The site on this target, the NAD-binding domain of a D-isomer specific 2-hydroxyacid dehydrogenase from Eubacteriales, posed a mixed chemical problem. A binder had to cover nonpolar side chains on two helices while satisfying nearby arginines, histidines and exposed backbone groups. All structures and outcomes described here were computed, and none was measured.

Target sequence: MKKFFVPDISDKRIIYAKKELENSGFVSLNSESSADFILLGVNPDKEMLNYDVPVFAGNVSKKGVFDYTKNKAFAIKNAYLTAEAAIEEAIRNSDFSLVNAPILITGYGRIAKALHRYLSAFSSNITICARNAEQRALAQQNGAKVISFENLFKCYEYSFIFNTVPHPVFTARELVRISTDAVLIDLASFPGGVDKHFAKHFNINLIEARGLPAKFSAKTAGEIVADTVIMMIKEEGL

Starting design, an 81-residue minibinder: MIYEKVYEILKKYSKKLSPEEKEEVVLAFGSRNPKERLEKFMKRVNLSDEEKDKFYDALLEVLMEMYEEVVEEKKEREEKK

The two are predicted to dock like this:
Amino acid sequence: MKKFFVPDISDKRIIYAKKELENSGFVSLNSESSADFILLGVNPDKEMLNYDVPVFAGNVSKKGVFDYTKNKAFAIKNAYLTAEAAIEEAIRNSDFSLVNAPILITGYGRIAKALHRYLSAFSSNITICARNAEQRALAQQNGAKVISFENLFKCYEYSFIFNTVPHPVFTARELVRISTDAVLIDLASFPGGVDKHFAKHFNINLIEARGLPAKFSAKTAGEIVADTVIMMIKEEGL
Amino acid sequence: MIYEKVYEILKKYSKKLSPEEKEEVVLAFGSRNPKERLEKFMKRVNLSDEEKDKFYDALLEVLMEMYEEVVEEKKEREEKK
Repeated sequence: MKKFFVPDISDKRIIYAKKELENSGFVSLNSESSADFILLGVNPDKEMLNYDVPVFAGNVSKKGVFDYTKNKAFAIKNAYLTAEAAIEEAIRNSDFSLVNAPILITGYGRIAKALHRYLSAFSSNITICARNAEQRALAQQNGAKVISFENLFKCYEYSFIFNTVPHPVFTARELVRISTDAVLIDLASFPGGVDKHFAKHFNINLIEARGLPAKFSAKTAGEIVADTVIMMIKEEGL
Repeated sequence: MIYEKVYEILKKYSKKLSPEEKEEVVLAFGSRNPKERLEKFMKRVNLSDEEKDKFYDALLEVLMEMYEEVVEEKKEREEKK
């Protein structure tokens, strides 16, 4: 596979992914004619999935379509870009410094681990709220204080809160206790981790932060897409 | 009924709070922004950290109860369109 077509360049990441493929010896075409594969962005329209050649796209489930967001190396690299961008959002929307700040992270998946690593450069006062004992043990060995979700409601001391849990864990009980000066960054996919009605009533500084790598680091994110597609072509024997 | 709960909490801490401080707490619950007023009050009050934590947590429970039904009713209206 040497020739490819990019039908939609509206996503900046895909512009940079195209350039990186070209720098790696692939040839971009102006149409699907003679293309060996198609490159699409994340969440493409279903109508764009109908090609006679392999299709690489993000966050899609369809026969004959290779989802580069499901690649484990991609997921790790993208989680670090997401964490970097989340920290920028926190700094931009706060009157407090991150230095020595009391920080809460909910969840301990890829994004939360990346946040923990990066935020440790600013503060030793990091608490991880995680679902099970294994995640809490790992977070503790990585230097964090740990709590279970049963104790999440005791959350009035934090200046910065990062949620990675994709279901409501910040409800009335928690939100009534979060300081109005604190910044709550919800990184989770729909429906998110925060009850927005209570957040509004309690005057919470809530930032809903989705799609961050495309917004803040499109070149690097695009290069990661290209590198992932190249690896997937090899692994699939294409 | 909300004020009954507030007065019960104030009674538990009555020896440590002035009449003016007790009135400030009651007035905060009737204000447009009760949580912000309570936050400012808690910064000024002369209680130990342990007393502050228990006192404030009790007041926030009452505040949560005060708004819980209103917020749930608003959610139901929005879901029904």

Each step altered the incumbent, the best design up to that point, and was compared with it. Edited residues belong to the binder, and their contact partners to the target.

Step 1 introduced E39A and K75N. E39, on helix 3, had hydrogen-bonded to T180, including its backbone, and K75, on helix 4, had formed a salt bridge with D195 and rested against H197. The variant was predicted to bind far more weakly than the incumbent. Its placement was too uncertain to assign contacts. Alanine cannot make side-chain hydrogen bonds and asparagine lacks charge, so either edit could have removed an anchor.

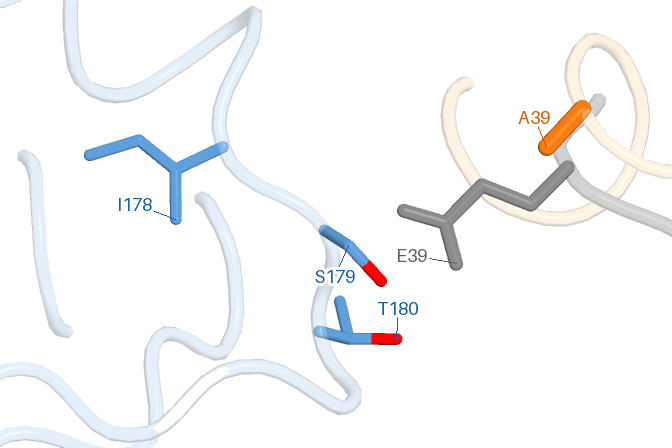
E39A near target I178, S179 and T180, with the old side chain gray, the new one orange and target residues blue. Dashes in these pictures mark polar contacts in a single prediction; the text counts only contacts that most of the models share.

Step 2 paired D57F with K74R on helix 4. D57 had formed a salt bridge with R177, while K74 had sat near the like-charged K200. Modeling suggested a large loss of affinity. No reliable pose emerged, but phenylalanine plausibly deprived R177 of a partner, while arginine retained the positive charge near K200.

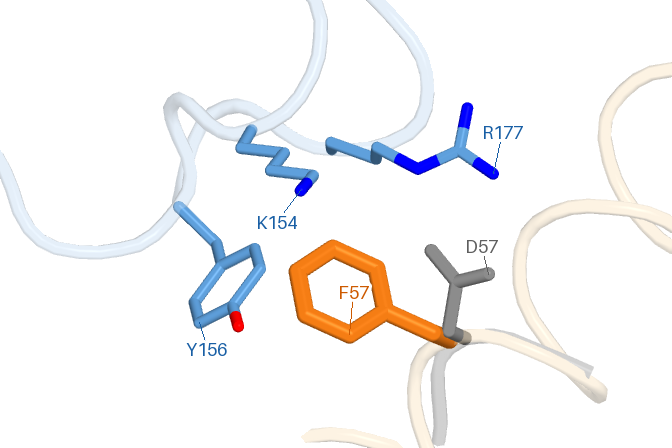
D57F overlaid on the earlier pose, with target K154, Y156 and R177.

Step 3 made the single edit V71L, where valine had nestled against H197, F198 and H201. The prediction placed it below the incumbent, and the binding mode was unresolved. The longer leucine may have fitted poorly among these rings.

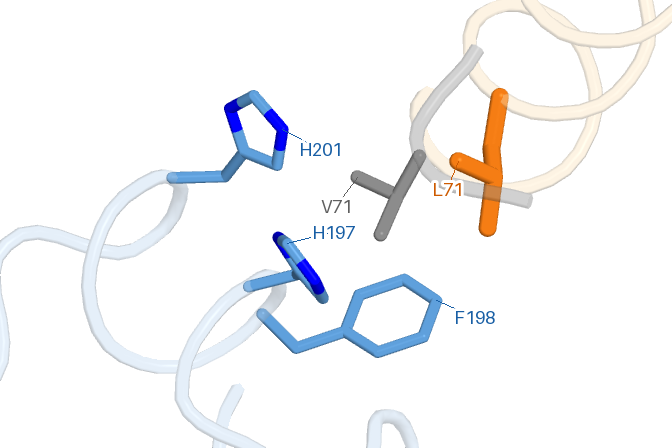
V71L beside target H197, F198 and H201.

Step 4 combined K35L and E39D on helix 3. K35 had donated hydrogen bonds to the backbone of L175, V176 and I178, where a target helix ends, and E39 had engaged T180. The variant was expected to bind much less tightly and could not be positioned with confidence. Leucine cannot cap backbone carbonyls as lysine does, a likely cost, although the edits were not separated.

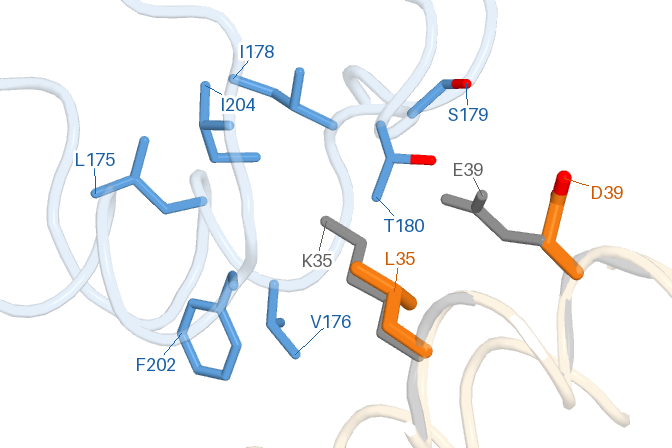
K35L and E39D overlaid on the earlier pose, near target L175, V176, I178 and T180.

Step 5 introduced D57Y and L60W, replacing a charged partner of R177 and a leucine lying against V176 and R177. The modeled interaction was greatly weakened. No dependable contacts were available, but the loss of a salt bridge and crowding by bulky rings were both plausible causes.

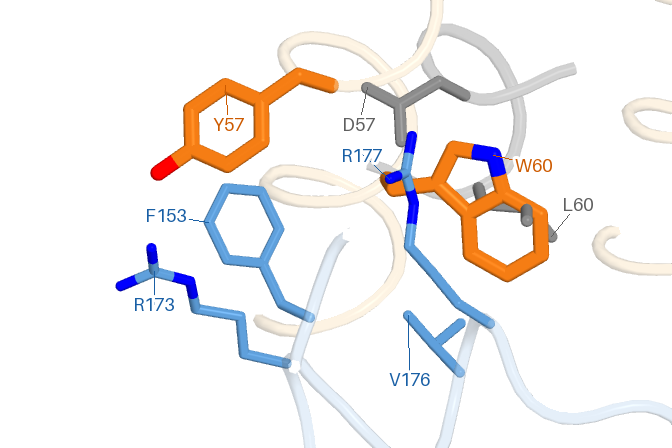
L60W and D57Y near target F153, R173, V176 and R177.

Step 6 joined E39R, M64L and V71I. The original residues had met T180, the A172/R173/V176 patch and the H197/F198/H201 cluster, respectively. The variant fell far short of the incumbent in predicted binding, and its pose remained undefined. Replacing a hydrogen-bond acceptor with a donor at position 39 was one possible cause, but no edit could be singled out.

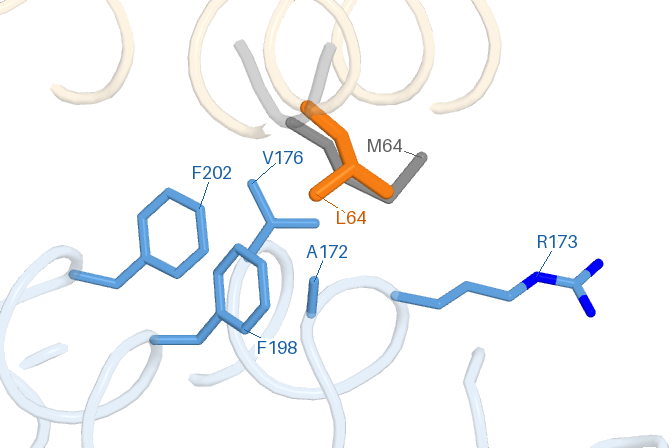
M64L near target A172, R173, V176, F198 and F202.

Step 7 comprised E39Y, E61R and E72R. E39 had bonded to T180, E61 had paired with R177, and E72 had only grazed F198. Modeling indicated a steep drop in affinity, without a credible pose. Removing three acids and adding two arginines probably suited this arginine-bearing surface poorly.

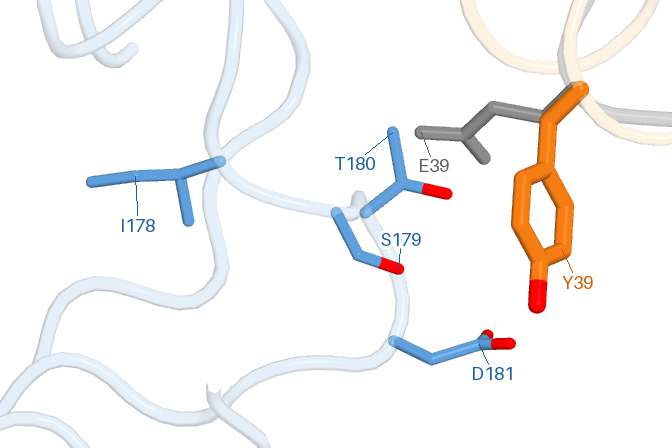
E39Y overlaid on the earlier pose, with target I178, S179, T180 and D181.

Step 8 coupled K35V with M64I, altering the lysine that bonded to the target backbone and the methionine that covered A172, R173 and V176. The computed ranking put it well below the incumbent, with no settled placement. As in step 4, a nonpolar residue at position 35 could not supply those hydrogen bonds, though isoleucine may also have contributed.

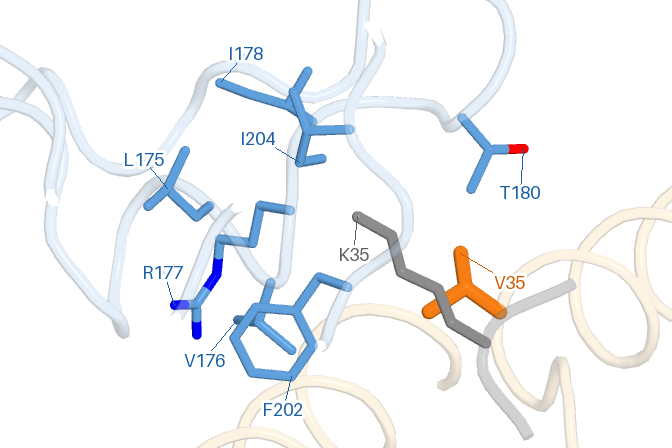
K35V overlaid on the earlier pose, near target L175, V176, I178 and T180.

Step 9 tested M64F alone, at the same A172/R173/V176 patch. The variant was predicted to bind less tightly. Its contacts could not be established, but a rigid ring may have been harder to accommodate than a flexible aliphatic chain.

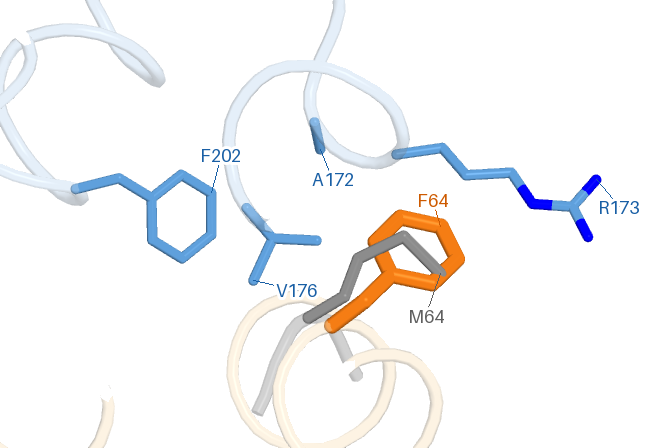
M64F near target A172, R173, V176 and F202.

Step 10 isolated E61R, at a glutamate that had formed a salt bridge with R177. The computed interaction was severely weakened, and the pose was again uncertain. Attraction to R177 had presumably become repulsion, which could also have accounted for step 7.

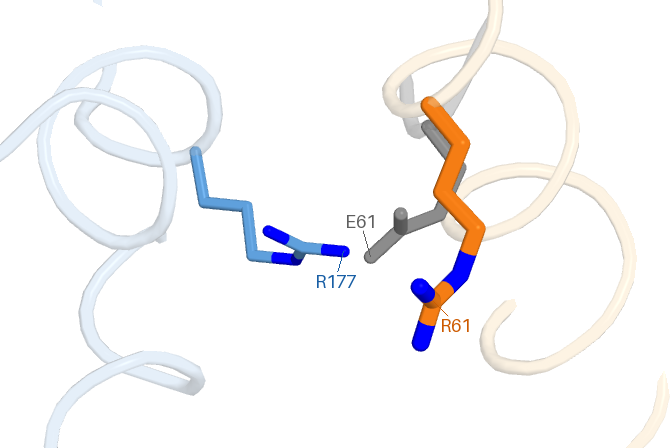
E61R beside target R177.

Step 11 combined N33K and E39D. N33, in a loop, had made no lasting contact, whereas E39 had bonded to and leaned on T180. The variant outperformed the incumbent in predicted binding, and both edits were carried forward. K33 merely brushed N203, and D39 kept the hydrogen bonds to T180 without the packing. The binder also shifted: its D53 engaged R177 and its Y56 reached V176, while K35 lost L175 and T180, and L60 left R177. The shorter acid may have favored this seating, though N33K shared the step. Its presence here pointed to K35L as the likelier liability in step 4.

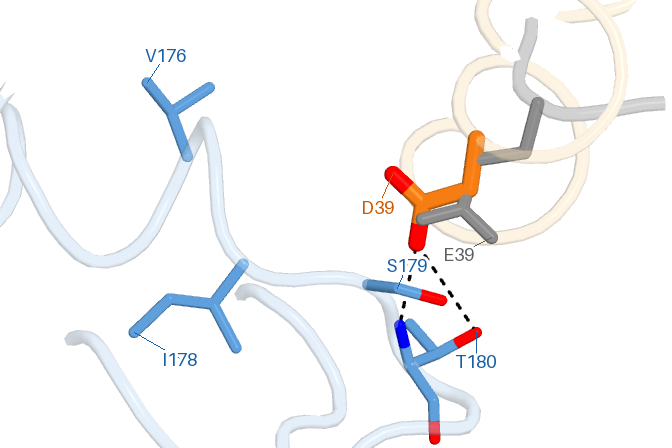
E39D near target V176, I178, S179 and T180.

Step 12 introduced M1G, E36V and M64L. M1 had no persistent contact, E36 had only skimmed T180 and N203, and M64 now lay against F198. Modeling suggested a large gain in affinity, and all three edits were kept. V36 packed against T180 and N203, the binder's K33 settled onto N203, L64 stayed on F198, and G1 remained uninvolved. Closer packing around position 36 was a plausible but unisolated explanation. M64L had also appeared in step 6, so it was evidently tolerated at least in this setting.

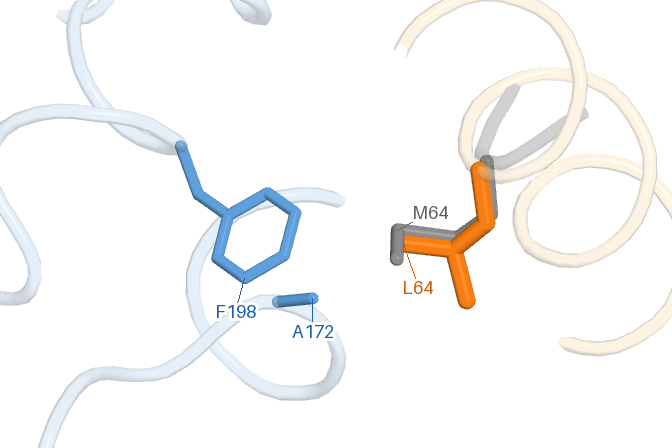
M64L beside target A172 and F198.

Step 13 paired K35R with D49E. K35 had bonded to the backbone of V176 and I178 and touched V176 and F202, while D49, on helix 4, had scarcely reached Y156. The prediction placed the variant about level with the incumbent, which was retained. R35 added a backbone bond to L175 and packing on T180, and E49 hydrogen-bonded to Y156. Arginine appeared able to fill the lysine's role, but the extra contacts brought no clear benefit.

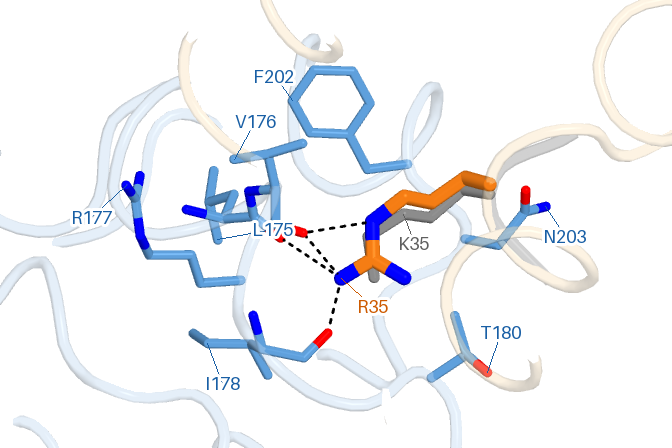
K35R near target L175, V176, I178, T180 and F202.

Step 14 made the single edit K74E, at a lysine with no stable contact in the current pose. The variant was predicted to bind more tightly and became the incumbent. E74 hydrogen-bonded to H197 and H201 and lay against H197. Nearby, the binder's V71 gained contact with H197 and F198, Y67 moved from F198 to F202, and L63 lost a backbone bond to H201. The carboxylate probably suited both the histidines and the positive surroundings of K200 better than lysine had.

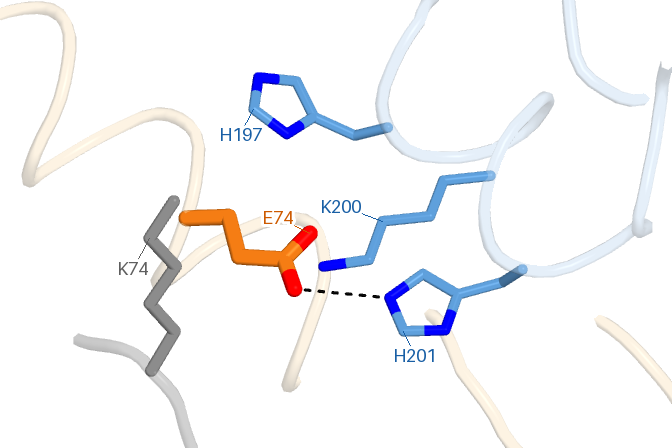
K74E with target H197, K200 and H201, the old binder overlaid on the new pose.

Step 15 combined D57N, L60F and K75E. D57 had bridged R173 and R177, L60 had sat among A172, R173, V176 and F202, and K75 had paired with D195 beside H197. The modeled interaction was much weakened, and the edits were discarded. N57 kept only a hydrogen bond to R177, F60 touched just V176 and R177, and E75 lost steady contact. The binder's D39 also let go of S179. The lost salt bridges and displaced packing probably outweighed new contacts from the binder's L63 and L64.

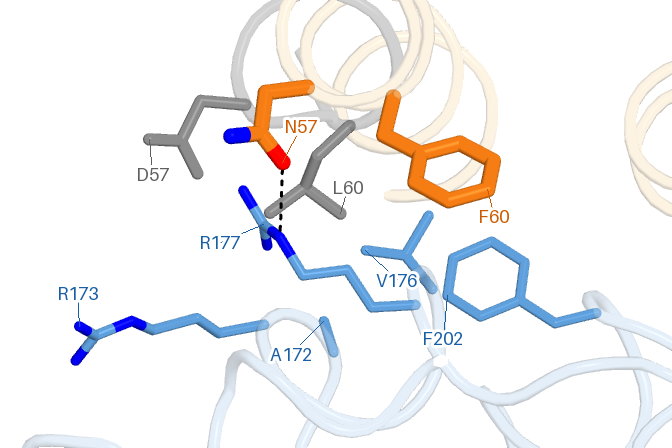
L60F and D57N near target A172, R173, V176, R177 and F202.

The best design was that of step 14, carrying M1G, N33K, E36V, E39D, M64L and K74E. It had a confidently modeled interface and was predicted to bind far better than the starting design.

Final sequence: GIYEKVYEILKKYSKKLSPEEKEEVVLAFGSRKPKVRLDKFMKRVNLSDEEKDKFYDALLEVLLEMYEEVVEEEKEREEKK

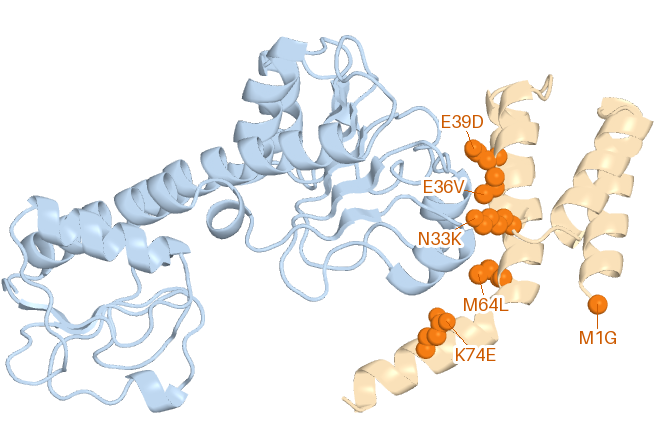
The final complex, with the target pale blue, the binder pale orange and side chains that differ from the start as orange spheres.

Overall, the predictions favored an aliphatic center flanked by matched charges. On binder helix 3, they favored a long cationic donor at 35 for the backbone of target V176 and I178, valine at 36 against T180 and N203, and aspartate at 39 for S179 and T180. On helix 4, acids at 53 and 57 served the target's R173/R177 patch, while L60, L63, L64 and V71, with Y56 and Y67, covered the surface formed by V176, F198 and F202. Farther along, glutamate at 74 suited H197 and H201, K75 paired with D195, and E78 met K196.

The clearest things to avoid, each tested alone in the starting pose, were arginine at 61, phenylalanine at 64 and leucine at 71. The predictions also disfavored nonpolar residues at 35, aromatic rings at 60 and loss of the charges at 39, 57 or 75, although that evidence came only from combined edits.